Computed Binding Trials of an Antibody Fv against a Streptomycetaceae Tetratricopeptide Repeat Protein

The target is a tetratricopeptide repeat protein from Streptomycetaceae, and the sequence shown may be one domain of it. Such repeats are pairs of helices that commonly serve as surfaces for binding other proteins.

Target sequence: MRDAEDIDVRGRLHTARELLAEGREREAAELVEYVLAHRTGLPAEDMAGSCGLSARLLALRGEQVRAGLLADLAVWLARSGTPGPCQARAFLDRAHTLHLLGDCEQALACLRTARELAPGHVPAPAPWEEPAQAS

The binder is an antibody Fv. The prefixes H: and L: mark its heavy and light chains, residues are numbered sequentially along each chain, and residues without a prefix belong to the target.

Starting design: VH: EVQLQQSGAELVKPGASVKLSCTSSGFDFSYYFYQWVKQRPEEGLEWIGRIFPYLDLIKYDPKFQGKATITVDTSSNTAYLQLNSLTSEDTALYYCTRQTPRPDREPYYWGQGTLVTVSA VL: DIQMTQSPASLSASVGETVTITCRASGNIYKQLSWFQQKQGKSPQLLVYSASNLADGVPSRFSGSGSGTQYSLKINSLQPEDFGTYYCQHDYYYPSTFGGGTKLEIK

Structure prediction before any mutation:
Amino acid sequence: MRDAEDIDVRGRLHTARELLAEGREREAAELVEYVLAHRTGLPAEDMAGSCGLSARLLALRGEQVRAGLLADLAVWLARSGTPGPCQARAFLDRAHTLHLLGDCEQALACLRTARELAPGHVPAPAPWEEPAQAS
Amino acid sequence: EVQLQQSGAELVKPGASVKLSCTSSGFDFSYYFYQWVKQRPEEGLEWIGRIFPYLDLIKYDPKFQGKATITVDTSSNTAYLQLNSLTSEDTALYYCTRQTPRPDREPYYWGQGTLVTVSA
Amino acid sequence: DIQMTQSPASLSASVGETVTITCRASGNIYKQLSWFQQKQGKSPQLLVYSASNLADGVPSRFSGSGSGTQYSLKINSLQPEDFGTYYCQHDYYYPSTFGGGTKLEIK
């Protein structure tokens, strides 16, 4: 018997985020593209996460206008009845995107917003966030 | 400047359907919201819904679920609004708009409107 | 759903006066509010986006302000071409909604 398996969207998004954190951008992009190709019926939380991750990957490839638009869309989607953790992730993805686009002031503002939305559950500081001292 | 060119006026019978078009002159068509707004004579504006073409992400006001269908043709940079089961309450001016999700940039653009008249 | 309460519904003023139109949202819309002007027989035109940013080509006598749930459009030194109907719109939650409109008549 041949089974038709449901797509594990959240598992794939989690893996894509781990790959991106490891610098494996092409593999992360392939997983995000797979999720977006199967977007029918995708919950708003997962759509927001997919858009946010896609924005970061587009920024890494120099697609500045599209990256900015998708990062904004991710925040927009996450606001539609979605609990605070989803909103916080969308702002974190926008912060990373804006940082890659060179808008450091707006990137830091997005980080502040993410921390306000999910106090006590904020992810570790972004790698580009400067410590108080440097060597 | 972005221009949104809407299709011409429609005179239709109750119970019929009509499909309105809105063609954009701008770049990156798929990466903007295209939304539809209804205005009945001497009344205010009603948001119908919008589409983000790159993701085929469509949202409607619940009042228009089943009444309205929004689609796009990305090869012609055109958004469409189909209105089903027309009644006299659907007689209105219908606008398309282009909207960016960038809250600190890019203003709204409005088409010229398409008048739909439902008459027996 | 966010309800937008726009006031006043109708306003008469003389050229040279300053008028203020308000919109109240039933919940925080985080400055995701636009103001539009619609002249008789024309499409609406954007005046202000993100609560306080003037669209290109809009005279500086127009200004928007507000945050949270309270927003205002101010027109200083009213001119004859300013008559028409004004609408606010929030764009933070689904569905997006418009205020009921303010018809501005010049005496």
């Amino acid at each position: 018997m041949r089974d038709a398996e449901d797509i594990d969207v959240r598992g794939r998004l989690h893996t894509a985020r781990e790959l991106l954190a490891e610098g494996r951008e092409r593999e992360a992009a392939e997983l995000v593209e797979y999720v977006l190709a199967h977007r029918t019926g995708l919950p708003a939380e997962d759509m927001a996460g997919s858009c946010g991750l896609s924005a970061r990957l587009l920024a890494l490839r120099g697609e500045q206008v599209r990256a900015g638009l998708l990062a904004d869309l991710a925040v927009w989607l996450a606001r539609s009845g979605t609990p605070g953790p989803c909103q916080a992730r969308a702002f974190l993805d926008r912060a990373h995107t804006l940082h890659l686009l060179g808008d450091c002031e707006q990137a830091l503002a997005c980080l502040r917003t993410a921390r306000e939305l999910a106090p006590g559950h904020v992810p570790a500081p972004a790698p580009w966030e400067e410590p108080a001292q440097a060597s | 400047e972005v221009q949104l060119q809407q299709s011409g006026a429609e005179l239709v019978k109750p119970g019929a359907s009509v499909k309105l078009s809105c063609t954009s002159s701008g770049f990156d068509f798929s990466y903007y919201f295209y939304q539809w707004v209804k205005q009945r004579p001497e009344e205010g504006l009603e948001w119908i819904g919008r589409i983000f073409p790159y993701l085929d992400l469509i949202k409607y006001d619940p009042k228009f679920q089943g009444k309205a269908t929004i689609t796009v043709d990305t090869s012609s940079n055109t958004a469409y609004l189909q209105l089903n089961s027309l009644t006299s309450e659907d007689t209105a001016l219908y606008y398309c708009t282009r909207q960016t999700p960038r809250p600190d940039r890019e203003p709204y653009y409005w088409g010229q409107g398409t008048l739909v008249t439902v008459s027996a | 759903d966010i309800q937008m309460t726009q006031s006043p519904a109708s306003l008469s003023a003389s050229v040279g006066e300053t008028v203020t139109i308000t919109c109240r949202a039933s919940g925080n819309i985080y400055k995701q509010l636009s103001w539009f002007q619609q002249k008789q027989g024309k499409s609406p035109q954007l005046l202000v986006y993100s609560a306080s940013n003037l669209a290109d080509g809009v005279p500086s006598r127009f200004s928007g302000s507000g945050s949270g749930t309270q927003y205002s459009l101010k027109i200083n030194s009213l001119q004859p071409e300013d008559f028409g109907t004004y609408y606010c719109q929030h764009d933070y939650y689904y569905p997006s909604t418009f205020g009921g409109g303010t018809k501005l008549e010049i005496k």

The site is mostly helical. Leu69, Leu70, Leu73 and Trp76 give it a greasy face, while Arg39, Arg66, Asp72 and Arg79 add charge. At the start, H:Tyr31, H:Tyr32 and H:Phe33 (CDR-H1) and H:Phe52 and H:Tyr54 (CDR-H2) cover much of the greasy face. The structures and the effects on binding described here are all model predictions, plausible estimates that no experiment has tested.

1. Trial 1 combines the swaps H:p.Asp28Asn (CDR-H1), H:p.Asp56Gly (CDR-H2) and H:p.Asp104Tyr (CDR-H3) in the starting design. On this prediction, they would make binding weaker, so the starting design remains the current lead. There, H:Asp28 forms a salt bridge with Arg66, while H:Asp56 and H:Asp104 only graze Arg39 and Gln106. The variant's placement is too uncertain to read new contacts. Asparagine is uncharged and cannot keep the salt bridge, which may contribute to the loss.

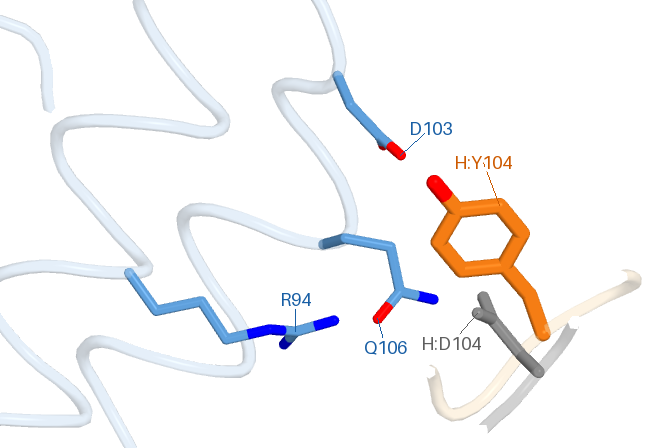
Close-up of H:p.Asp104Tyr, with the old side chain gray, the new one orange and target residues Arg94, Asp103 and Gln106 blue. Here and below, any dashes link polar atoms that lie close in one sampled model; the discussion ignores those that don't recur across predictions.

2. Trial 2 brings together H:p.Tyr54Thr and H:p.Leu55Val in CDR-H2 and H:p.Asp104His in CDR-H3. The variant's predicted binding to the target underperforms the current lead, which stays unchanged. In the lead, H:Tyr54 covers Leu70, and H:Leu55 lies against Leu36 and Arg39 while its backbone hydrogen-bonds to Arg39. No reliable pose shows what replaces these contacts. Threonine and valine are both smaller than the residues they replace, so lost greasy contact is a possible reason.

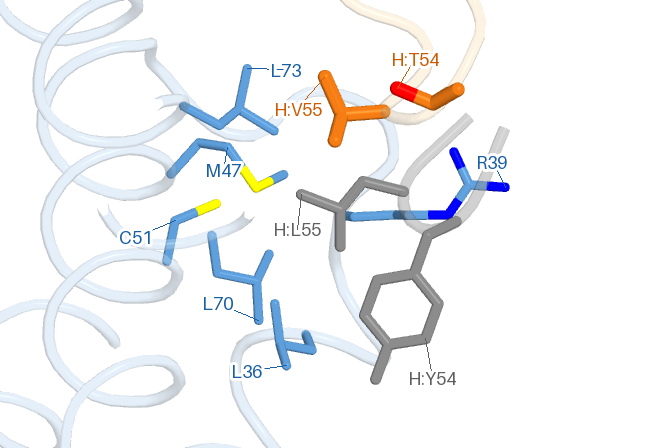
Close-up of H:p.Leu55Val and H:p.Tyr54Thr, with target residues Leu36, Arg39, Met47, Cys51, Leu70 and Leu73.

3. Trial 3 makes one swap, L:p.Tyr94Asp in CDR-L3. After it, the binder likely binds much tighter, and L:Asp94 is carried forward in the new current lead. The tyrosine rests against Trp76, whereas the aspartate has only a slight contact there. The listed contacts therefore do not explain the large gain. A negative charge may suit the surroundings of the positive Arg79, but no salt bridge appears in this model.

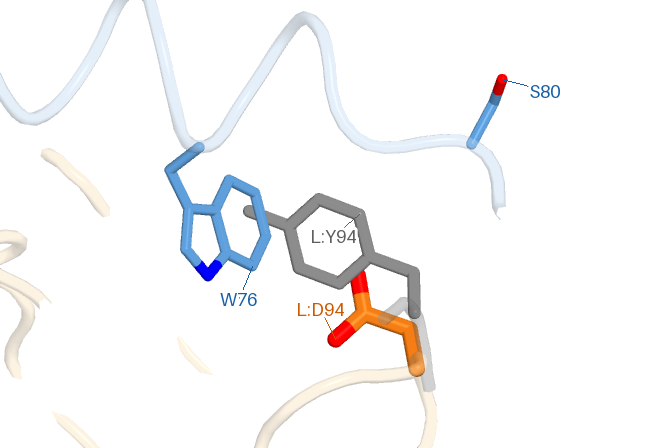
Close-up of L:p.Tyr94Asp, with target residues Trp76 and Ser80.

4. Trial 4 tests L:p.Gln32Glu in CDR-L1 on that lead. Within the binding region, this swap is predicted to have a neutral influence on binding, and it is not carried forward. The glutamine only grazes Arg79; the glutamate lies against it and forms a salt bridge. H:Arg102 also comes close to Arg79, and this meeting of like charges may offset the new attraction.

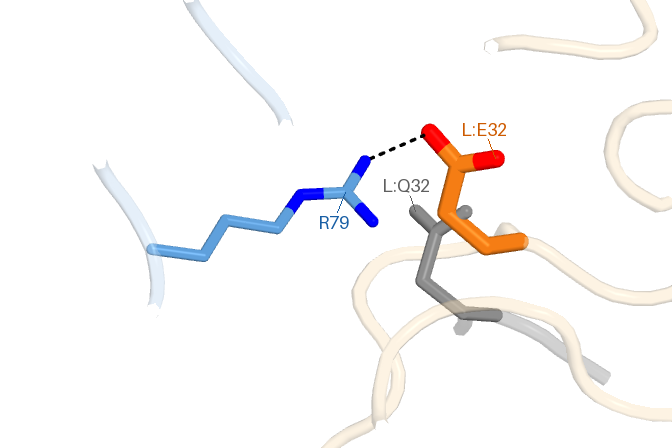
Close-up of L:p.Gln32Glu, with target residue Arg79.

5. Trial 5 joins H:p.Tyr32Thr (CDR-H1), H:p.Leu55Ile (CDR-H2) and L:p.Tyr93His (CDR-L3). The binder with these swaps is predicted to be a far weaker hit than the current lead, which stands. H:Thr32 loses the tyrosine's contact with Leu69. H:Ile55 keeps its backbone hydrogen bond to Arg39 but shifts its side chain towards Met47 and Leu73, and L:His93 only brushes Ser80. The smaller threonine may leave Leu69 less covered, though the trial cannot separate the three effects.

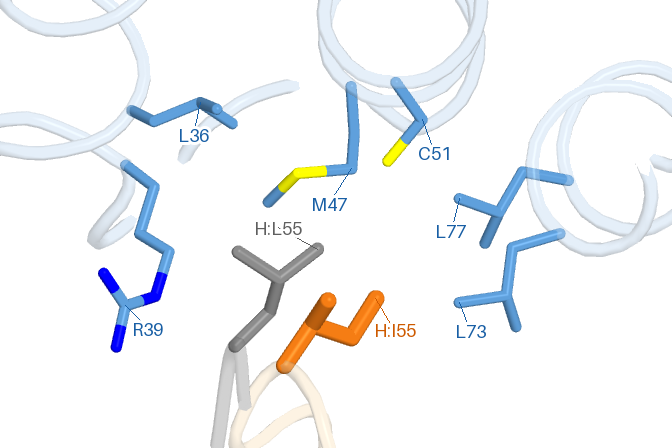
Close-up of H:p.Leu55Ile, with target residues Leu36, Arg39, Met47, Cys51, Leu73 and Leu77.

6. Trial 6 unites H:p.Pro103Glu (CDR-H3) with L:p.Tyr92Leu and L:p.Tyr93Phe (CDR-L3). The variant's predicted grip on the target is much looser than before, and the lead does not change. H:Pro103 sits against Asp72; its glutamate replacement leaves that residue and only skims Val75 and Arg79. L:Leu92 still touches Arg79 but loses the backbone hydrogen bond, while position 93 has no steady contact either way. Repulsion between glutamate and Asp72 may play a part.

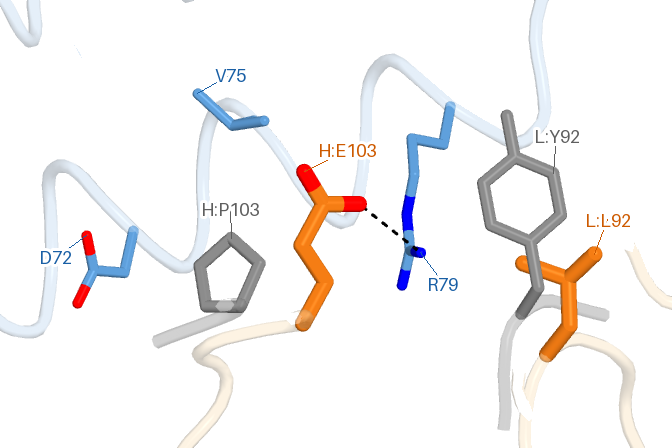
Close-up of H:p.Pro103Glu and L:p.Tyr92Leu, with target residues Asp72, Val75 and Arg79.

7. Trial 7 combines H:p.Pro101Val and H:p.Tyr108Glu in CDR-H3 with L:p.Gln32Lys in CDR-L1. On this prediction, the swaps would make binding stronger, and all three join L:Asp94 in the new current lead. H:Val101 keeps the proline's contacts with Asp72 and Leu73, H:Glu108 has no steady contact, and L:Lys32 only grazes Arg79. The pose shifts: H:Tyr54 gains a hydrogen bond to Arg66, while H:Asp28 loses its salt bridge there. The gain may come from this rearrangement, but no single swap can be credited.

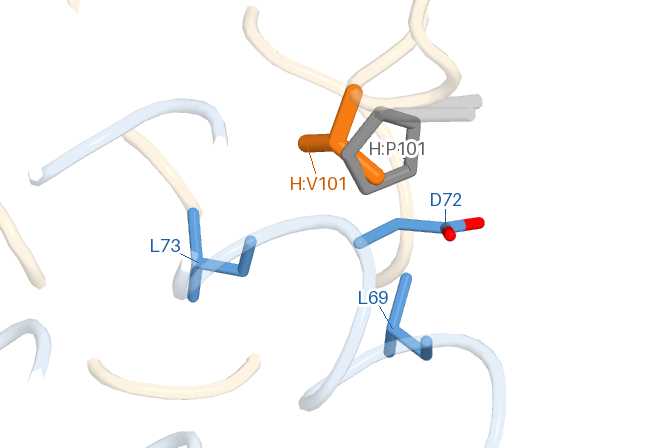
Close-up of H:p.Pro101Val, with target residues Leu69, Asp72 and Leu73.

8. Trial 8 groups H:p.Tyr31Gly (CDR-H1) with L:p.Asp91Glu and L:p.Tyr92Phe (CDR-L3). The variant's predicted binding underperforms the current lead by a wide margin, so the lead is kept. H:Tyr31 covers Val65 and Leu69, but glycine, with no side chain to cover them, only brushes Leu69. L:Glu91 keeps the backbone hydrogen bond to Arg79 but loses the salt bridge. L:Phe92 gives up contacts with Arg79, Ser80 and Gly81. Lost coverage at position 31 is one likely factor among several.

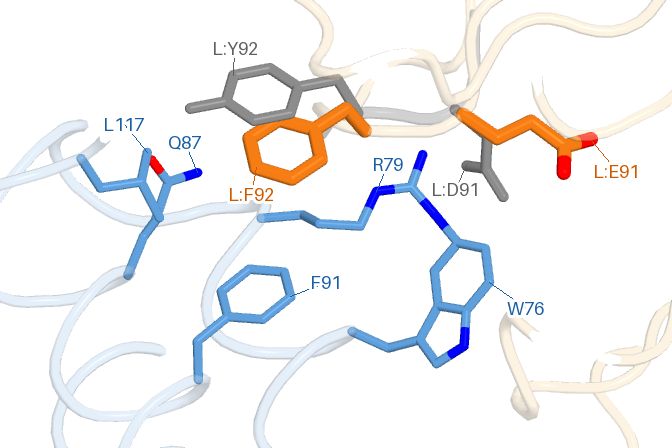
Close-up of L:p.Tyr92Phe and L:p.Asp91Glu, with the old binder laid onto the new pose and target residues Trp76, Arg79, Gln87, Phe91 and Leu117.

9. Trial 9 makes L:p.Tyr92Phe alone. After this swap, the binder likely binds far more loosely, and L:Tyr92 stays in the lead. The tyrosine's side chain hydrogen-bonds to the backbone of Gly81, and its own backbone bonds to Ser80. Phenylalanine turns to Phe91 and Leu117, with a backbone bond to Arg79 instead. The pose also shifts, costing the salt bridge between H:Arg102 and Asp72. Phenylalanine lacks the hydroxyl needed for the side-chain hydrogen bond, a plausible source of the loss.

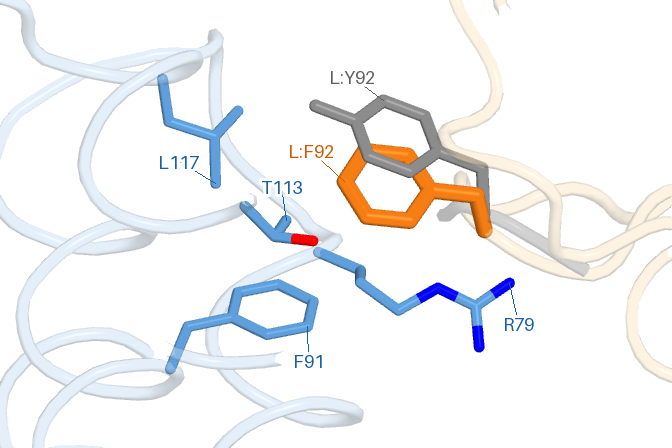
Close-up of L:p.Tyr92Phe, with the old binder laid onto the new pose and target residues Arg79, Phe91, Thr113 and Leu117.

10. Trial 10 combines H:p.Leu55Arg (CDR-H2), H:p.Arg105Lys (CDR-H3) and L:p.Tyr93His (CDR-L3). Within the binding region, these swaps are predicted to disfavor binding strongly, and none is kept. H:Leu55 touches Arg39 and bonds to it through its backbone; H:Arg55 loses both contacts and lies against Leu36 and Met47. Position 105 has no steady contact before or after, and position 93 keeps its faint ones. Placing a positive charge near Arg39 may be unfavorable.

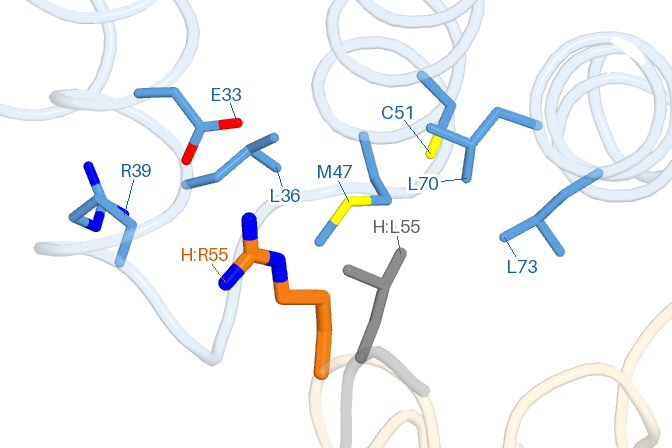
Close-up of H:p.Leu55Arg, with target residues Glu33, Leu36, Arg39, Met47, Cys51, Leu70 and Leu73.

11. Trial 11 joins H:p.Tyr31Trp (CDR-H1), H:p.Leu55Ser (CDR-H2) and L:p.Asp94Gly (CDR-L3). The binder with these swaps is predicted to be a far weaker hit than the current lead, which remains in place. In that lead, H:Tyr31 covers Val65 and Leu69, H:Leu55 engages Arg39, and L:Asp94 now forms a salt bridge with Arg79. The new arrangement cannot be read reliably. Glycine has no charged side chain to preserve the salt bridge, which may explain part of the loss.

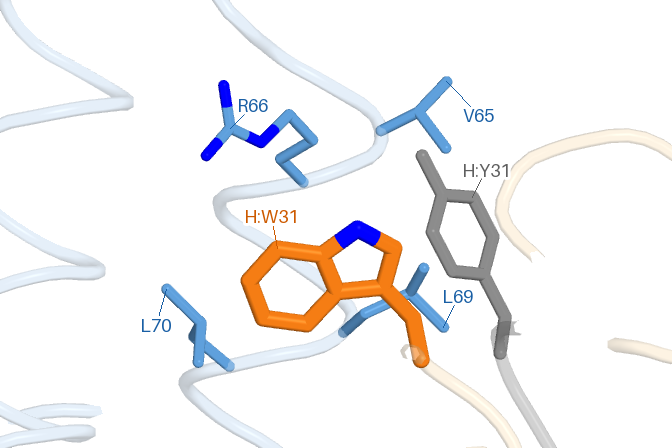
Close-up of H:p.Tyr31Trp, with target residues Val65, Arg66, Leu69 and Leu70.

12. Trial 12 combines H:p.Asp28Thr (CDR-H1) with H:p.Asp104Tyr and H:p.Glu106Pro (CDR-H3). The variant's predicted grip on the target is tighter than before, and all three swaps enter the new current lead. None of the old residues has a steady target contact. H:Tyr104 now lies against Val75 and Arg79, while positions 28 and 106 remain without contact. H:Arg102 loses its salt bridge with Asp72. The larger aromatic surface of tyrosine may help, although its share is not isolated.

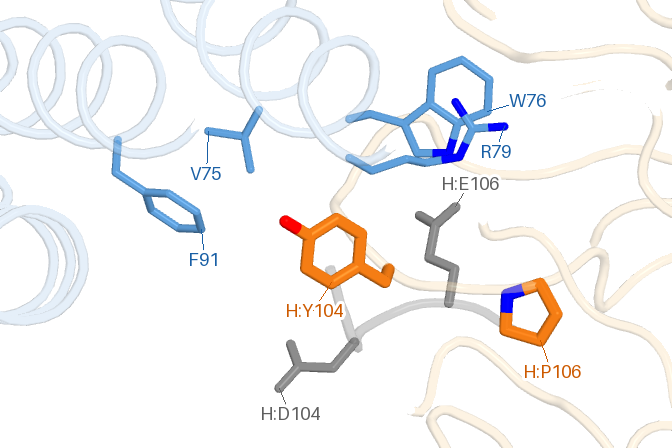
Close-up of H:p.Asp104Tyr and H:p.Glu106Pro, with the old binder laid onto the new pose and target residues Val75, Trp76, Arg79 and Phe91.

13. Trial 13 changes only the new tyrosine, with H:p.Tyr104Arg. On this prediction, the swap would make binding far weaker, so H:Tyr104 is retained. The arginine leaves Val75 and Arg79 and only grazes Gln106, while H:Phe33 loses contact with Leu73. Like-charge repulsion from Arg79 is a likely contributor.

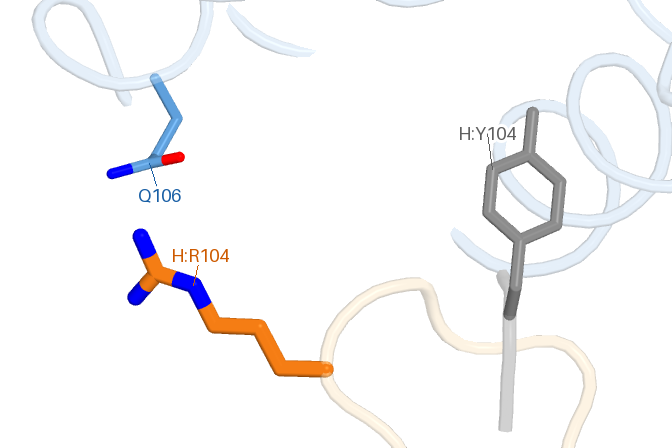
Close-up of H:p.Tyr104Arg, with the old binder laid onto the new pose and target residue Gln106.

14. Trial 14 brings together H:p.Phe33Val (CDR-H1), H:p.Tyr104Met (CDR-H3) and L:p.Lys32His (CDR-L1). The variant's predicted binding falls far below that of the current lead, which is unchanged. H:Val33 keeps Trp76 but loses Leu73, H:Met104 has no steady contact, and L:His32 still rests against Arg79. Elsewhere, L:Asp94 loses its salt bridge with Arg79. The loss of two aromatic side chains may weaken the interface, but the swaps cannot be judged separately.

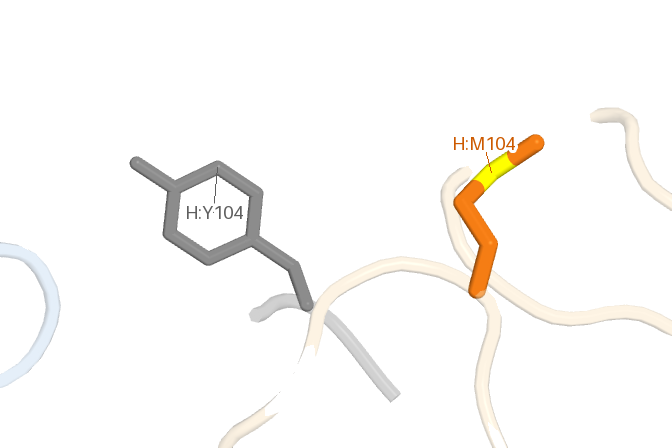
Close-up of H:p.Tyr104Met, with the old binder laid onto the new pose and no target residue close enough to be drawn.

15. Trial 15 combines H:p.Val101Arg (CDR-H3) with L:p.Asp91Lys and L:p.Tyr92Arg (CDR-L3). After these swaps, the binder likely binds far more loosely, and the lead is kept. In it, H:Val101 touches Leu69, L:Asp91 forms a salt bridge with Arg79, and L:Tyr92 lies against Arg79 and Ser80. The model does not settle on a dependable replacement pose. Lysine reverses the charge that pairs with Arg79, so repulsion there is a reasonable suspicion.

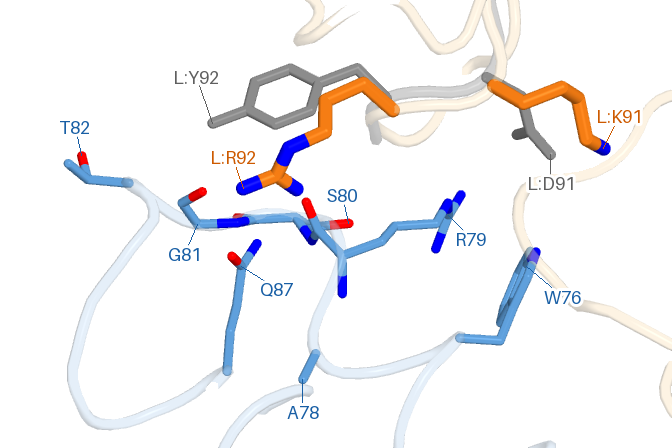
Close-up of L:p.Tyr92Arg and L:p.Asp91Lys, with the variant laid onto the earlier design's pose and target residues Trp76, Ala78, Arg79, Ser80, Gly81, Thr82 and Gln87.

16. Trial 16 groups H:p.Tyr31Val (CDR-H1), H:p.Tyr54Thr (CDR-H2) and H:p.Tyr104Phe (CDR-H3). Within the binding region, these swaps are predicted to disfavor binding strongly, and the current lead stays. H:Val31 keeps Leu69 but loses Val65. H:Thr54 loses Arg66, Leu69 and Leu70, and H:Phe104 loses Val75 and Arg79. H:Arg102 regains its salt bridge with Asp72, evidently without compensating. The smaller side chains at positions 31 and 54 probably cover less of the greasy face.

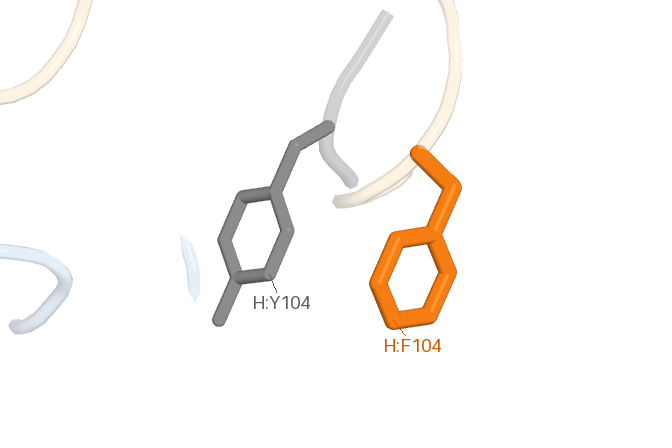
Close-up of H:p.Tyr104Phe, with the old binder laid onto the new pose and no target residue close enough to be drawn.

17. Trial 17 joins H:p.Asp56Asn (CDR-H2) with H:p.Val101Leu and H:p.Tyr104Asn (CDR-H3). The binder with these swaps is predicted to be a far weaker hit than the current lead, and none is adopted. H:Asn56 keeps only a faint contact with Arg39. H:Leu101 adds Asp72 and Leu73 to the valine's contact with Leu69, yet H:Asn104 loses Val75 and Arg79. The small, polar asparagine may be a poor substitute for tyrosine, though the trial does not isolate it.

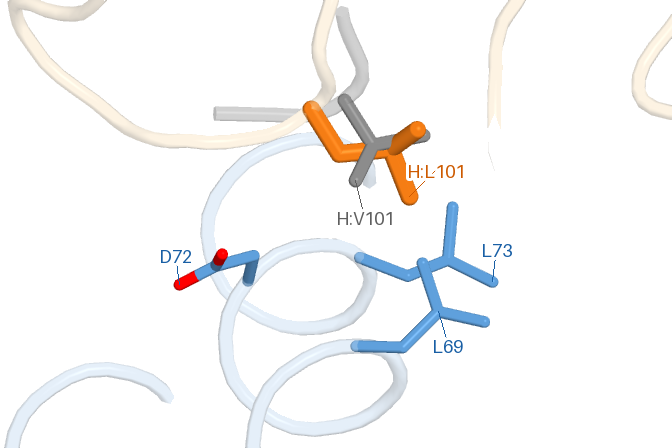
Close-up of H:p.Val101Leu, with target residues Leu69, Asp72 and Leu73.

The best design overall is the lead set in Trial 12, predicted to bind far better than the starting design. It carries H:Thr28, H:Val101, H:Tyr104, H:Pro106, H:Glu108, L:Lys32 and L:Asp94.

Final design: VH: EVQLQQSGAELVKPGASVKLSCTSSGFTFSYYFYQWVKQRPEEGLEWIGRIFPYLDLIKYDPKFQGKATITVDTSSNTAYLQLNSLTSEDTALYYCTRQTVRPYRPPEYWGQGTLVTVSA VL: DIQMTQSPASLSASVGETVTITCRASGNIYKKLSWFQQKQGKSPQLLVYSASNLADGVPSRFSGSGSGTQYSLKINSLQPEDFGTYYCQHDYYDPSTFGGGTKLEIK

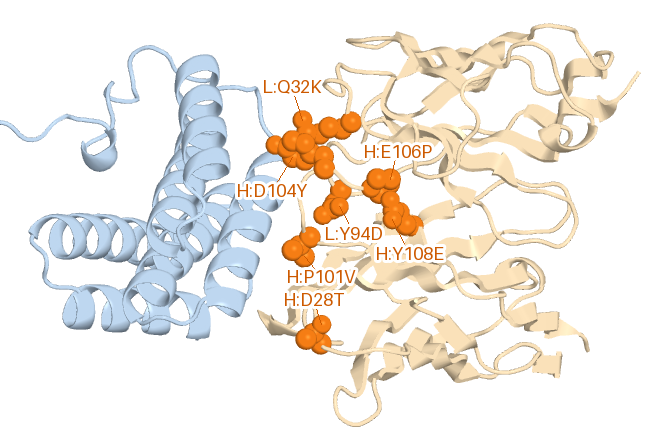
The whole final complex, with the target pale blue, the binder pale orange and the side chains that differ from the start shown as orange spheres.

What this target wants from a binder

The predictions favor a broad greasy and aromatic heavy-chain surface beside a light chain that answers Arg79. H:Tyr31, H:Phe33, H:Phe52 and H:Tyr54 cover Leu69, Leu70, Leu73 and Trp76 between them. Every replacement tried at positions 31, 33 and 54 belongs to a losing group, so keeping these aromatics is prudent, though their individual worth is unproven. The same caution applies to H:Leu55, where valine, isoleucine, arginine and serine all appear in losing groups.

The clearest lessons come from single swaps. At L:94, aspartate is strongly favored over tyrosine, and it later pairs with Arg79. At L:92, tyrosine is strongly favored over phenylalanine. At H:104, tyrosine is strongly favored over arginine; methionine, phenylalanine and asparagine also lose its contacts, but only in groups. Tyrosine there is no guarantee, since it also appears in the losing group of Trial 1.

L:Asp91 is worth keeping for its salt bridge with Arg79, although its replacements were never tested alone. More negative charge is not automatically better: L:Glu32 gains a salt bridge without a predicted benefit. Nor is every positive charge near Arg79 excluded, since L:Lys32 belongs to the best design. The predictions favor avoiding arginine at H:104 and, more tentatively, positive side chains at L:91 and L:92, and small replacements for the heavy-chain aromatics.